User: Which surface of the target does this nanobody cover? The target is a bacterial DUF1874 domain-containing protein.

Target sequence: MEKSLPIAILNGAIITAEGEYSCRTISLEEAKQLVRSASNIISAVGHQATAEILTDLLETEVTLNRIDFQQETGQQALVFKLNSRPPEGVVLSRKEIEELGYQFQLLSKHL

Starting nanobody: EVQLVESGGGVVQPGGSLRLSCVASRIDVGDYQMAWYRQTPGNQRDWLATIRSEESKNYADSVKGRFTVSRDNAKNTVYLQMNSLRPEDTALYYCRDSNRNYWGQGTLVTVSS

Backbone model:
Amino acid sequence: MEKSLPIAILNGAIITAEGEYSCRTISLEEAKQLVRSASNIISAVGHQATAEILTDLLETEVTLNRIDFQQETGQQALVFKLNSRPPEGVVLSRKEIEELGYQFQLLSKHL
Amino acid sequence: EVQLVESGGGVVQPGGSLRLSCVASRIDVGDYQMAWYRQTPGNQRDWLATIRSEESKNYADSVKGRFTVSRDNAKNTVYLQMNSLRPEDTALYYCRDSNRNYWGQGTLVTVSS
Repeated sequence: MEKSLPIAILNGAIITAEGEYSCRTISLEEAKQLVRSASNIISAVGHQATAEILTDLLETEVTLNRIDFQQETGQQALVFKLNSRPPEGVVLSRKEIEELGYQFQLLSKHL
Repeated sequence: EVQLVESGGGVVQPGGSLRLSCVASRIDVGDYQMAWYRQTPGNQRDWLATIRSEESKNYADSVKGRFTVSRDNAKNTVYLQMNSLRPEDTALYYCRDSNRNYWGQGTLVTVSS
């Protein structure tokens, strides 16, 4: 049976084990395509506002999931970074998200 | 084990409205992220709406302004209010417990004149 690691969704880079990683900034459209093409997704996003923002941006469900995430060899992680902390208790519009500014990075663990 | 039972589907004319219900057992819908999806033949399931709380909801662009997700914790039920229905909304609609990855059996919505 073919092994298929889920694509992880992270709020900030989490490198907890030694290894060889590559990391590159990708566009929102690339991030959406990555998630759309994935057979399985695992969220390690533990903040409600971030899960809301990611769900809106990626046009797919990103669950609120507080776990101790450790990336596996061969696993890709979609790393989300907001330029500033979103206000709590407020659902941001797409315009407000764009005004905060953000980036996506693809973090791949090779070893 | 968790059971989710959707109901409220049916045949409706374009421009009409329907309210779907998802009754849960063995979980409290208020404690979990709940979602609605739909599926047309030959296609993967499409995410439509997510509710985390009354103050934390997300909608797919295709349904924003037309669909509203809500829940009634006393009845352990999640709702999808669908307004201004279009023929392309014809699909099998599923409720999902997103954290535990449980799905309902679906309720069919047909929008045709």

Advisor: It covers an acidic patch: a helical stretch from target Gln48 to Asp56 and the following loop, Glu59 to Leu64. Numbering is sequential along each chain, with no antibody scheme. All structures and binding effects described here are computed predictions, not laboratory measurements.

User: What does the binder substitution p.Ser98Leu do?

Advisor: Ser98, in CDR3, hydrogen-bonds to target Glu61. Leucine ranks far worse than the starting design, our baseline, and yields no reliable binding pose. It may put a greasy group where the carboxylate needs a polar partner.

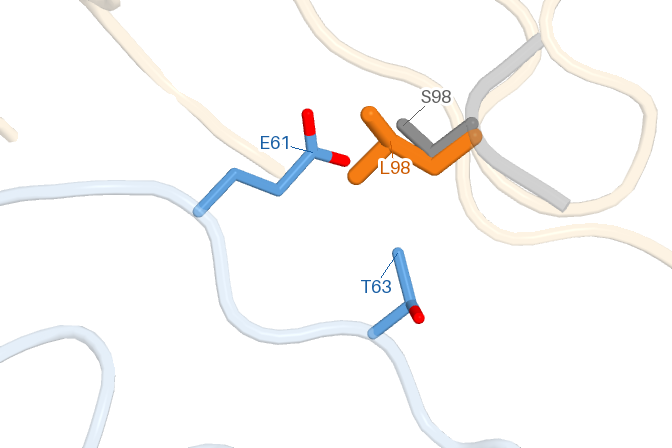
p.Ser98Leu overlaid on the baseline pose, with the old side chain gray, the new one orange, and target Glu61 and Thr63 blue. The close-ups each come from a single predicted structure, whose polar contacts are dashed; a bond that most other predictions lack is treated as absent in the text.

User: And p.Ser98Ile?

Advisor: This replaces the same partner of target Glu61. Predicted affinity falls steeply, and the nanobody's placement becomes uncertain. Branched isoleucine offers no hydroxyl and probably crowds the site.

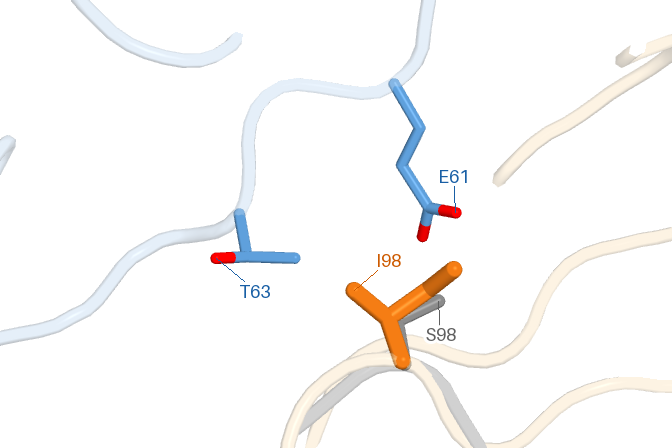
p.Ser98Ile on the baseline pose, with target Glu61 and Thr63.

User: What about p.Arg96Gln?

Advisor: Arg96, also in CDR3, forms a salt bridge with target Glu61. Glutamine is predicted to weaken binding greatly. No dependable complex emerges, plausibly because a neutral amide cannot balance the glutamate's charge.

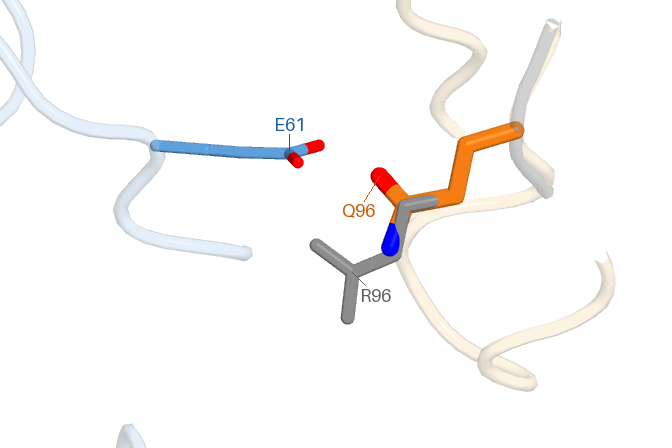
p.Arg96Gln on the baseline pose, with target Glu61.

User: How does p.Ser98Arg fare?

Advisor: It trades the hydroxyl bonded to target Glu61 for a positive charge. It ranks far worse, with no trustworthy contacts to inspect. Complementary charge apparently cannot make up for so much extra length.

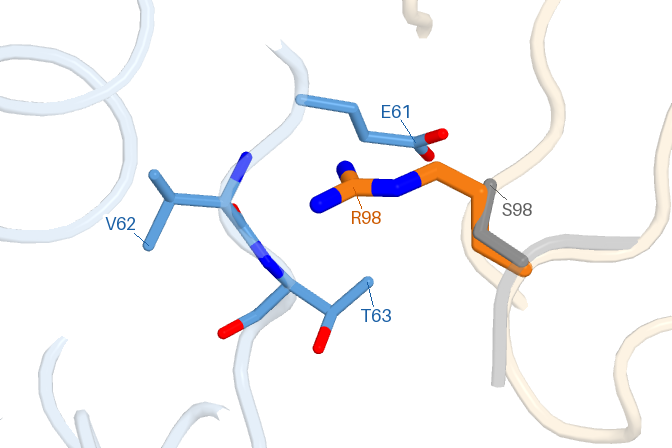
p.Ser98Arg on the baseline pose, with target Glu61, Val62 and Thr63.

User: What happens with p.Arg52Lys?

Advisor: Arg52, in CDR2, rests against target Ala51 and Glu52 and hydrogen-bonds to Thr55 and the Val62 backbone. Lysine is expected to hurt badly, leaving the pose unresolved. It keeps the charge but probably cannot bridge several partners as the flat guanidinium group does.

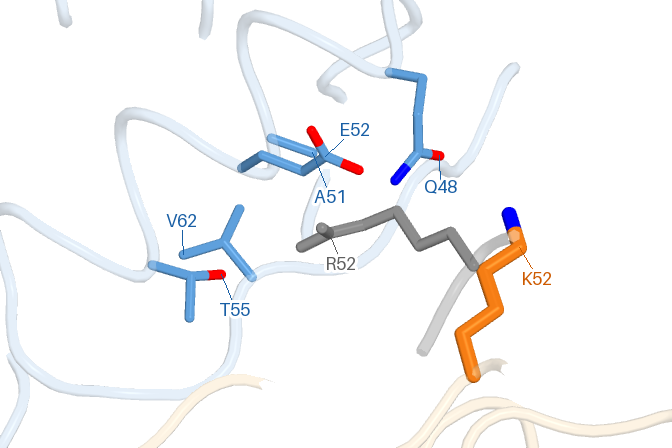
p.Arg52Lys with target Gln48, Ala51, Glu52, Thr55 and Val62.

User: And p.Ser56Asp?

Advisor: Ser56, in CDR2, lies against target Gln48 and hydrogen-bonds to Glu52. Predicted affinity falls sharply. The geometry is uncertain, but repulsion between the new carboxylate and target Glu52 is a likely cause.

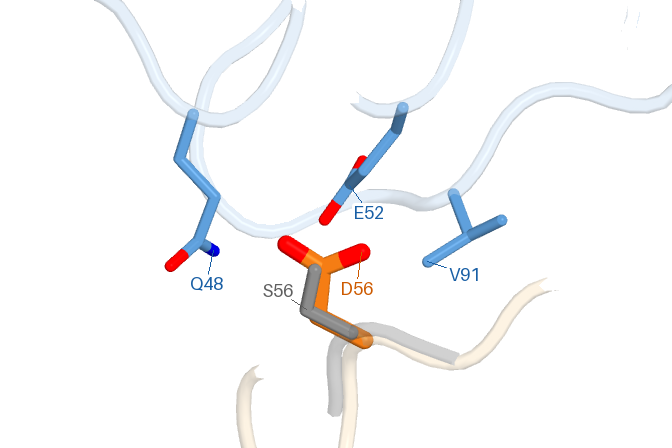
p.Ser56Asp on the baseline pose, with target Gln48, Glu52 and Val91.

User: What does the step to p.Thr50Ser show?

Advisor: Thr50, in CDR2, only grazes target Glu61. Serine ranks far worse and gives no convincing pose. Since the hydroxyl remains, threonine's methyl group may fill space or hold that hydroxyl in position.

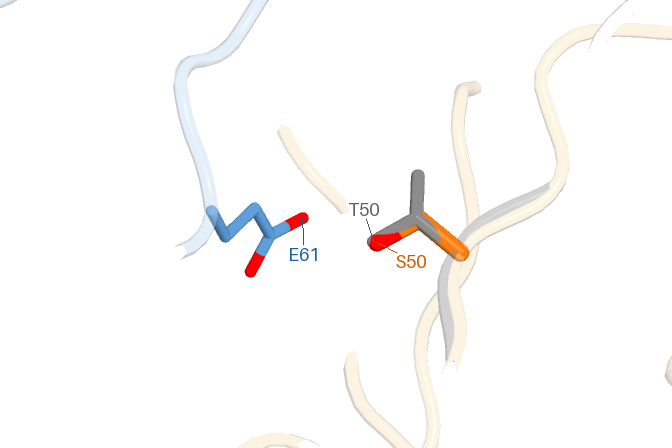
p.Thr50Ser on the baseline pose, with target Glu61.

User: How about p.Ser98His?

Advisor: A ring replaces the serine bonded to target Glu61. This is predicted to weaken binding severely, and no clear arrangement emerges. Histidine can form hydrogen bonds, so size looks like the problem common to the replacements here.

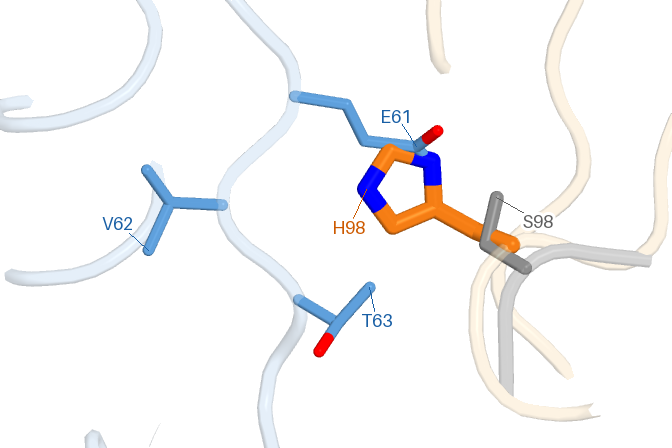
p.Ser98His on the baseline pose, with target Glu61, Val62 and Thr63.

User: And p.Glu55Asp?

Advisor: Glu55, in CDR2, brushes target Glu52 and Val91. The shorter acid ranks far worse, without a reliable pose. Those faint contacts do not explain so large a loss.

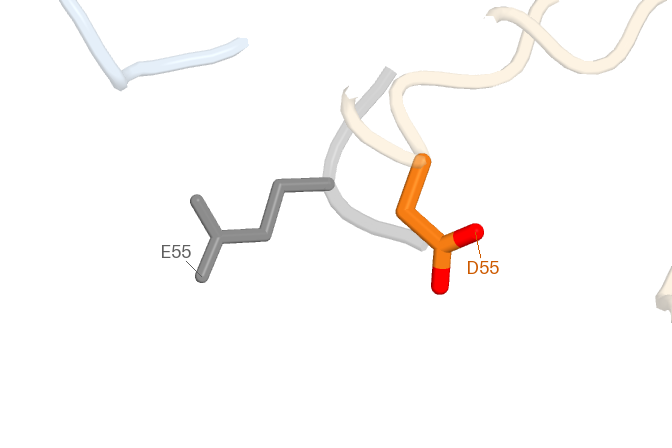
p.Glu55Asp on the baseline pose, with no target residue near enough to draw.

User: What comes of p.Thr50Asn?

Advisor: An amide replaces the threonine skimming target Glu61. Predicted affinity falls a long way, and the contacts cannot be established. Polarity alone seems insufficient without threonine's compact, branched shape.

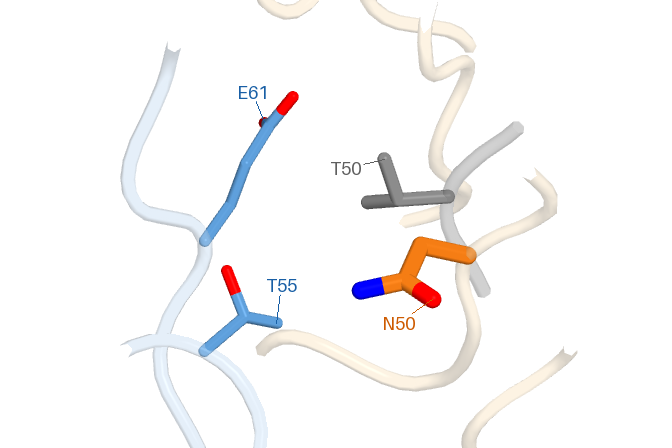
p.Thr50Asn with target Thr55 and Glu61.

User: What about p.Gln33Trp?

Advisor: Gln33, in CDR1, sits against target Thr63 and hydrogen-bonds to the Leu64 backbone. Tryptophan is expected to hurt greatly. The complex is poorly defined, perhaps because the rigid ring crowds the loop and cannot reproduce that bond.

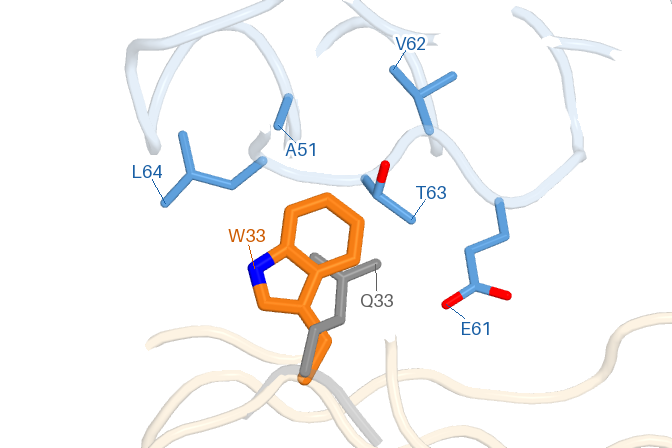
p.Gln33Trp on the baseline pose, with target Ala51 and Glu61 through Leu64.

User: And p.Thr50Trp?

Advisor: This puts a large ring where threonine lightly meets target Glu61. It ranks far worse, with no credible placement. Together with serine and asparagine, it suggests a space closely fitted to threonine.

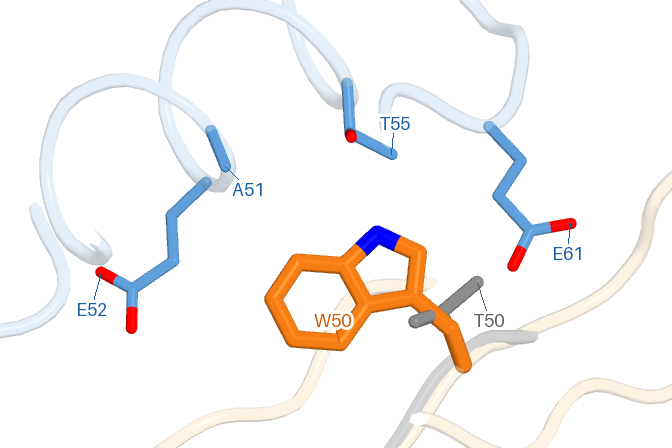
p.Thr50Trp on the baseline pose, with target Ala51, Glu52, Thr55 and Glu61.

User: How does p.Arg52Asp compare?

Advisor: It replaces the arginine linking target Thr55 in the helix to Val62 in the loop. Predicted affinity falls heavily, and the pose is unsettled. Aspartate is probably too short to span them, and its charge opposes binding to an acidic surface.

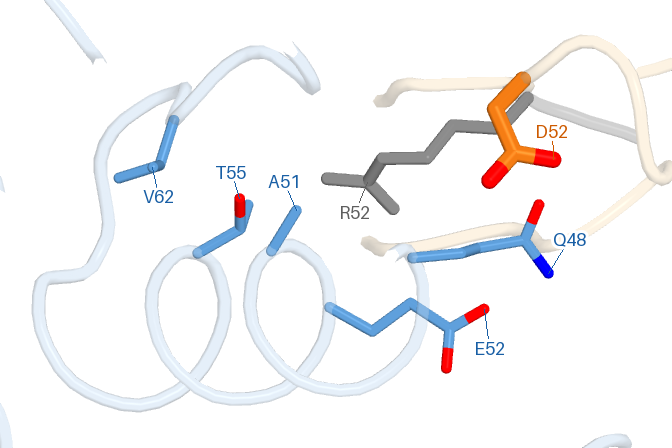
p.Arg52Asp on the baseline pose, with target Gln48, Ala51, Glu52, Thr55 and Val62.

User: What does p.Asn99Arg do?

Advisor: Asn99, in CDR3, hydrogen-bonds to the backbone of target Leu64. Arginine is predicted to weaken binding drastically. Its contacts are uncertain, but its length or positive charge may suit this edge poorly.

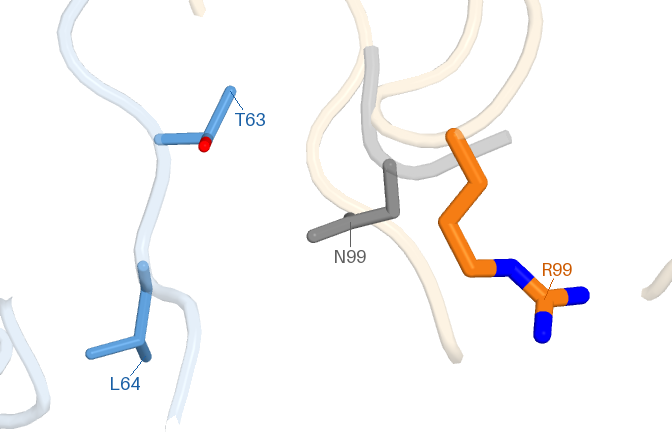
p.Asn99Arg on the baseline pose, with target Thr63 and Leu64.

User: And p.Ala35Lys?

Advisor: Ala35, in CDR1, makes marginal contact with target Glu61. Lysine ranks far worse, so the starting design is still the baseline. No firm pose results; there may be no room for a long side chain among the binder residues surrounding that glutamate.

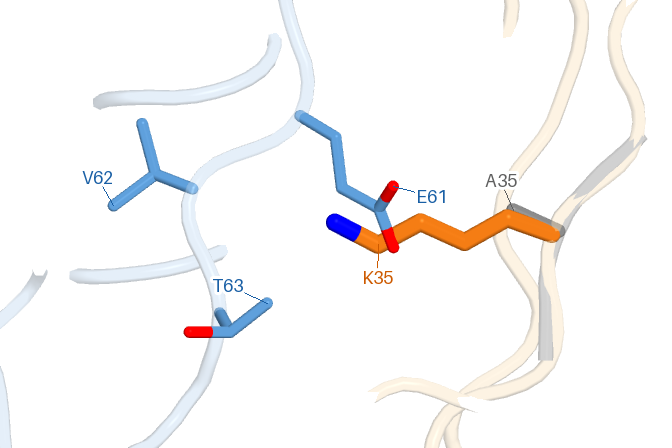
p.Ala35Lys on the baseline pose, with target Glu61, Val62 and Thr63.

User: What about p.Lys57Ile?

Advisor: Lys57, in CDR2, has no consistent contact with the target. Isoleucine ranks better and joins the baseline. It makes no lasting contact either, so contacts do not explain the gain. A beta-branched residue might steady the strand between binder Ser56 and Asn58, which both engage the target helix.

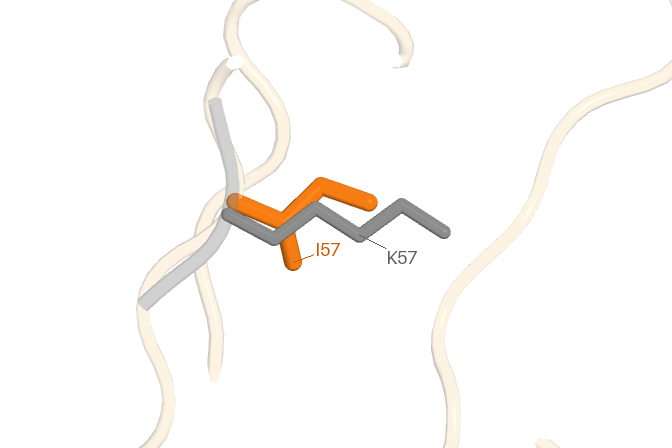
p.Lys57Ile, with no target residue near enough to draw.

User: How does p.Asn99Asp fare?

Advisor: In the baseline carrying Ile57, binder Asn99 only brushes target Thr63 and Leu64. Predicted affinity rises with aspartate, and this substitution is also kept. Asp99 merely grazes target Leu64, so no new bond accounts for it. Unlike arginine, it preserves asparagine's size, and its charge might favor a useful CDR3 shape.

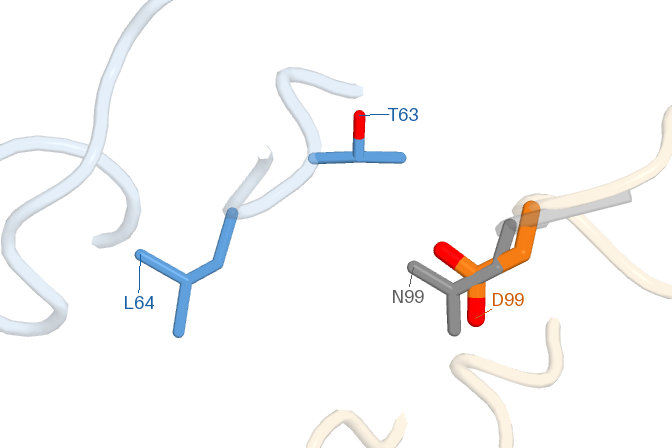
p.Asn99Asp with target Thr63 and Leu64.

User: And p.Ser56Ala?

Advisor: Binder Ser56 still touches target Gln48 and hydrogen-bonds to Glu52. This step ranks worse than the baseline, so serine stays. Alanine keeps the Gln48 contact but loses the bond. Binder Asn58 gains packing against target Glu52, while binder Arg52 loses a hydrogen bond to the target Ala51 backbone. The hydroxyl probably helps align CDR2 along the helix.

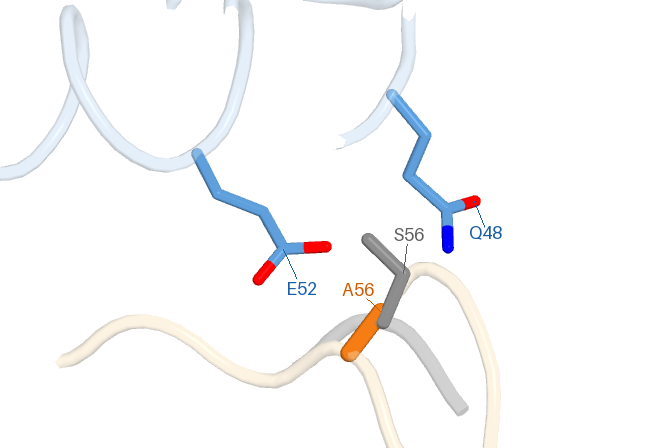
p.Ser56Ala with target Gln48 and Glu52.

User: Which design is best overall, and what does this target want?

Advisor: The best is p.Lys57Ile/p.Asn99Asp, which ranks far better than the start, with moderate confidence in its predicted interface.

Final nanobody: EVQLVESGGGVVQPGGSLRLSCVASRIDVGDYQMAWYRQTPGNQRDWLATIRSEESINYADSVKGRFTVSRDNAKNTVYLQMNSLRPEDTALYYCRDSDRNYWGQGTLVTVSS

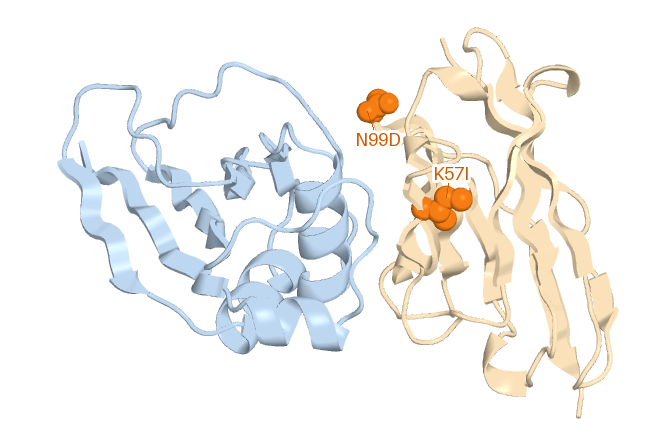
The final complex, with the target pale blue, the binder pale orange and the substituted side chains as orange spheres.

The predictions favor a snug polar setting for target Glu61: a positive charge from binder Arg96 and hydroxyls from Tyr37, Ser98 and Thr50, which also hydrogen-bonds to it in the final model. They favor binder Arg52 spanning helix and loop, a small hydrogen-bonding Ser56 beside target Glu52, and the amide of binder Gln33 at the target Leu64 backbone.

Binder Trp47 lies across target Thr55 and Glu59 through Glu61, binder Asn58 bonds to the target Glu52 backbone, and binder Lys64 pairs with target Asp56. Like Tyr37, these are never varied, so their roles rest on modelled contacts alone.

The predicted gains lie outside this core, at binder Ile57 and Asp99. The predictions disfavor added bulk at binder positions 33, 35, 50, 98 and 99, an acid at 52 or 56, and even conservative swaps at 50, 52 and 55. Although the patch is acidic, every newly introduced lysine or arginine ranks far worse, which suggests that positive charge helps only where the side chain also fits.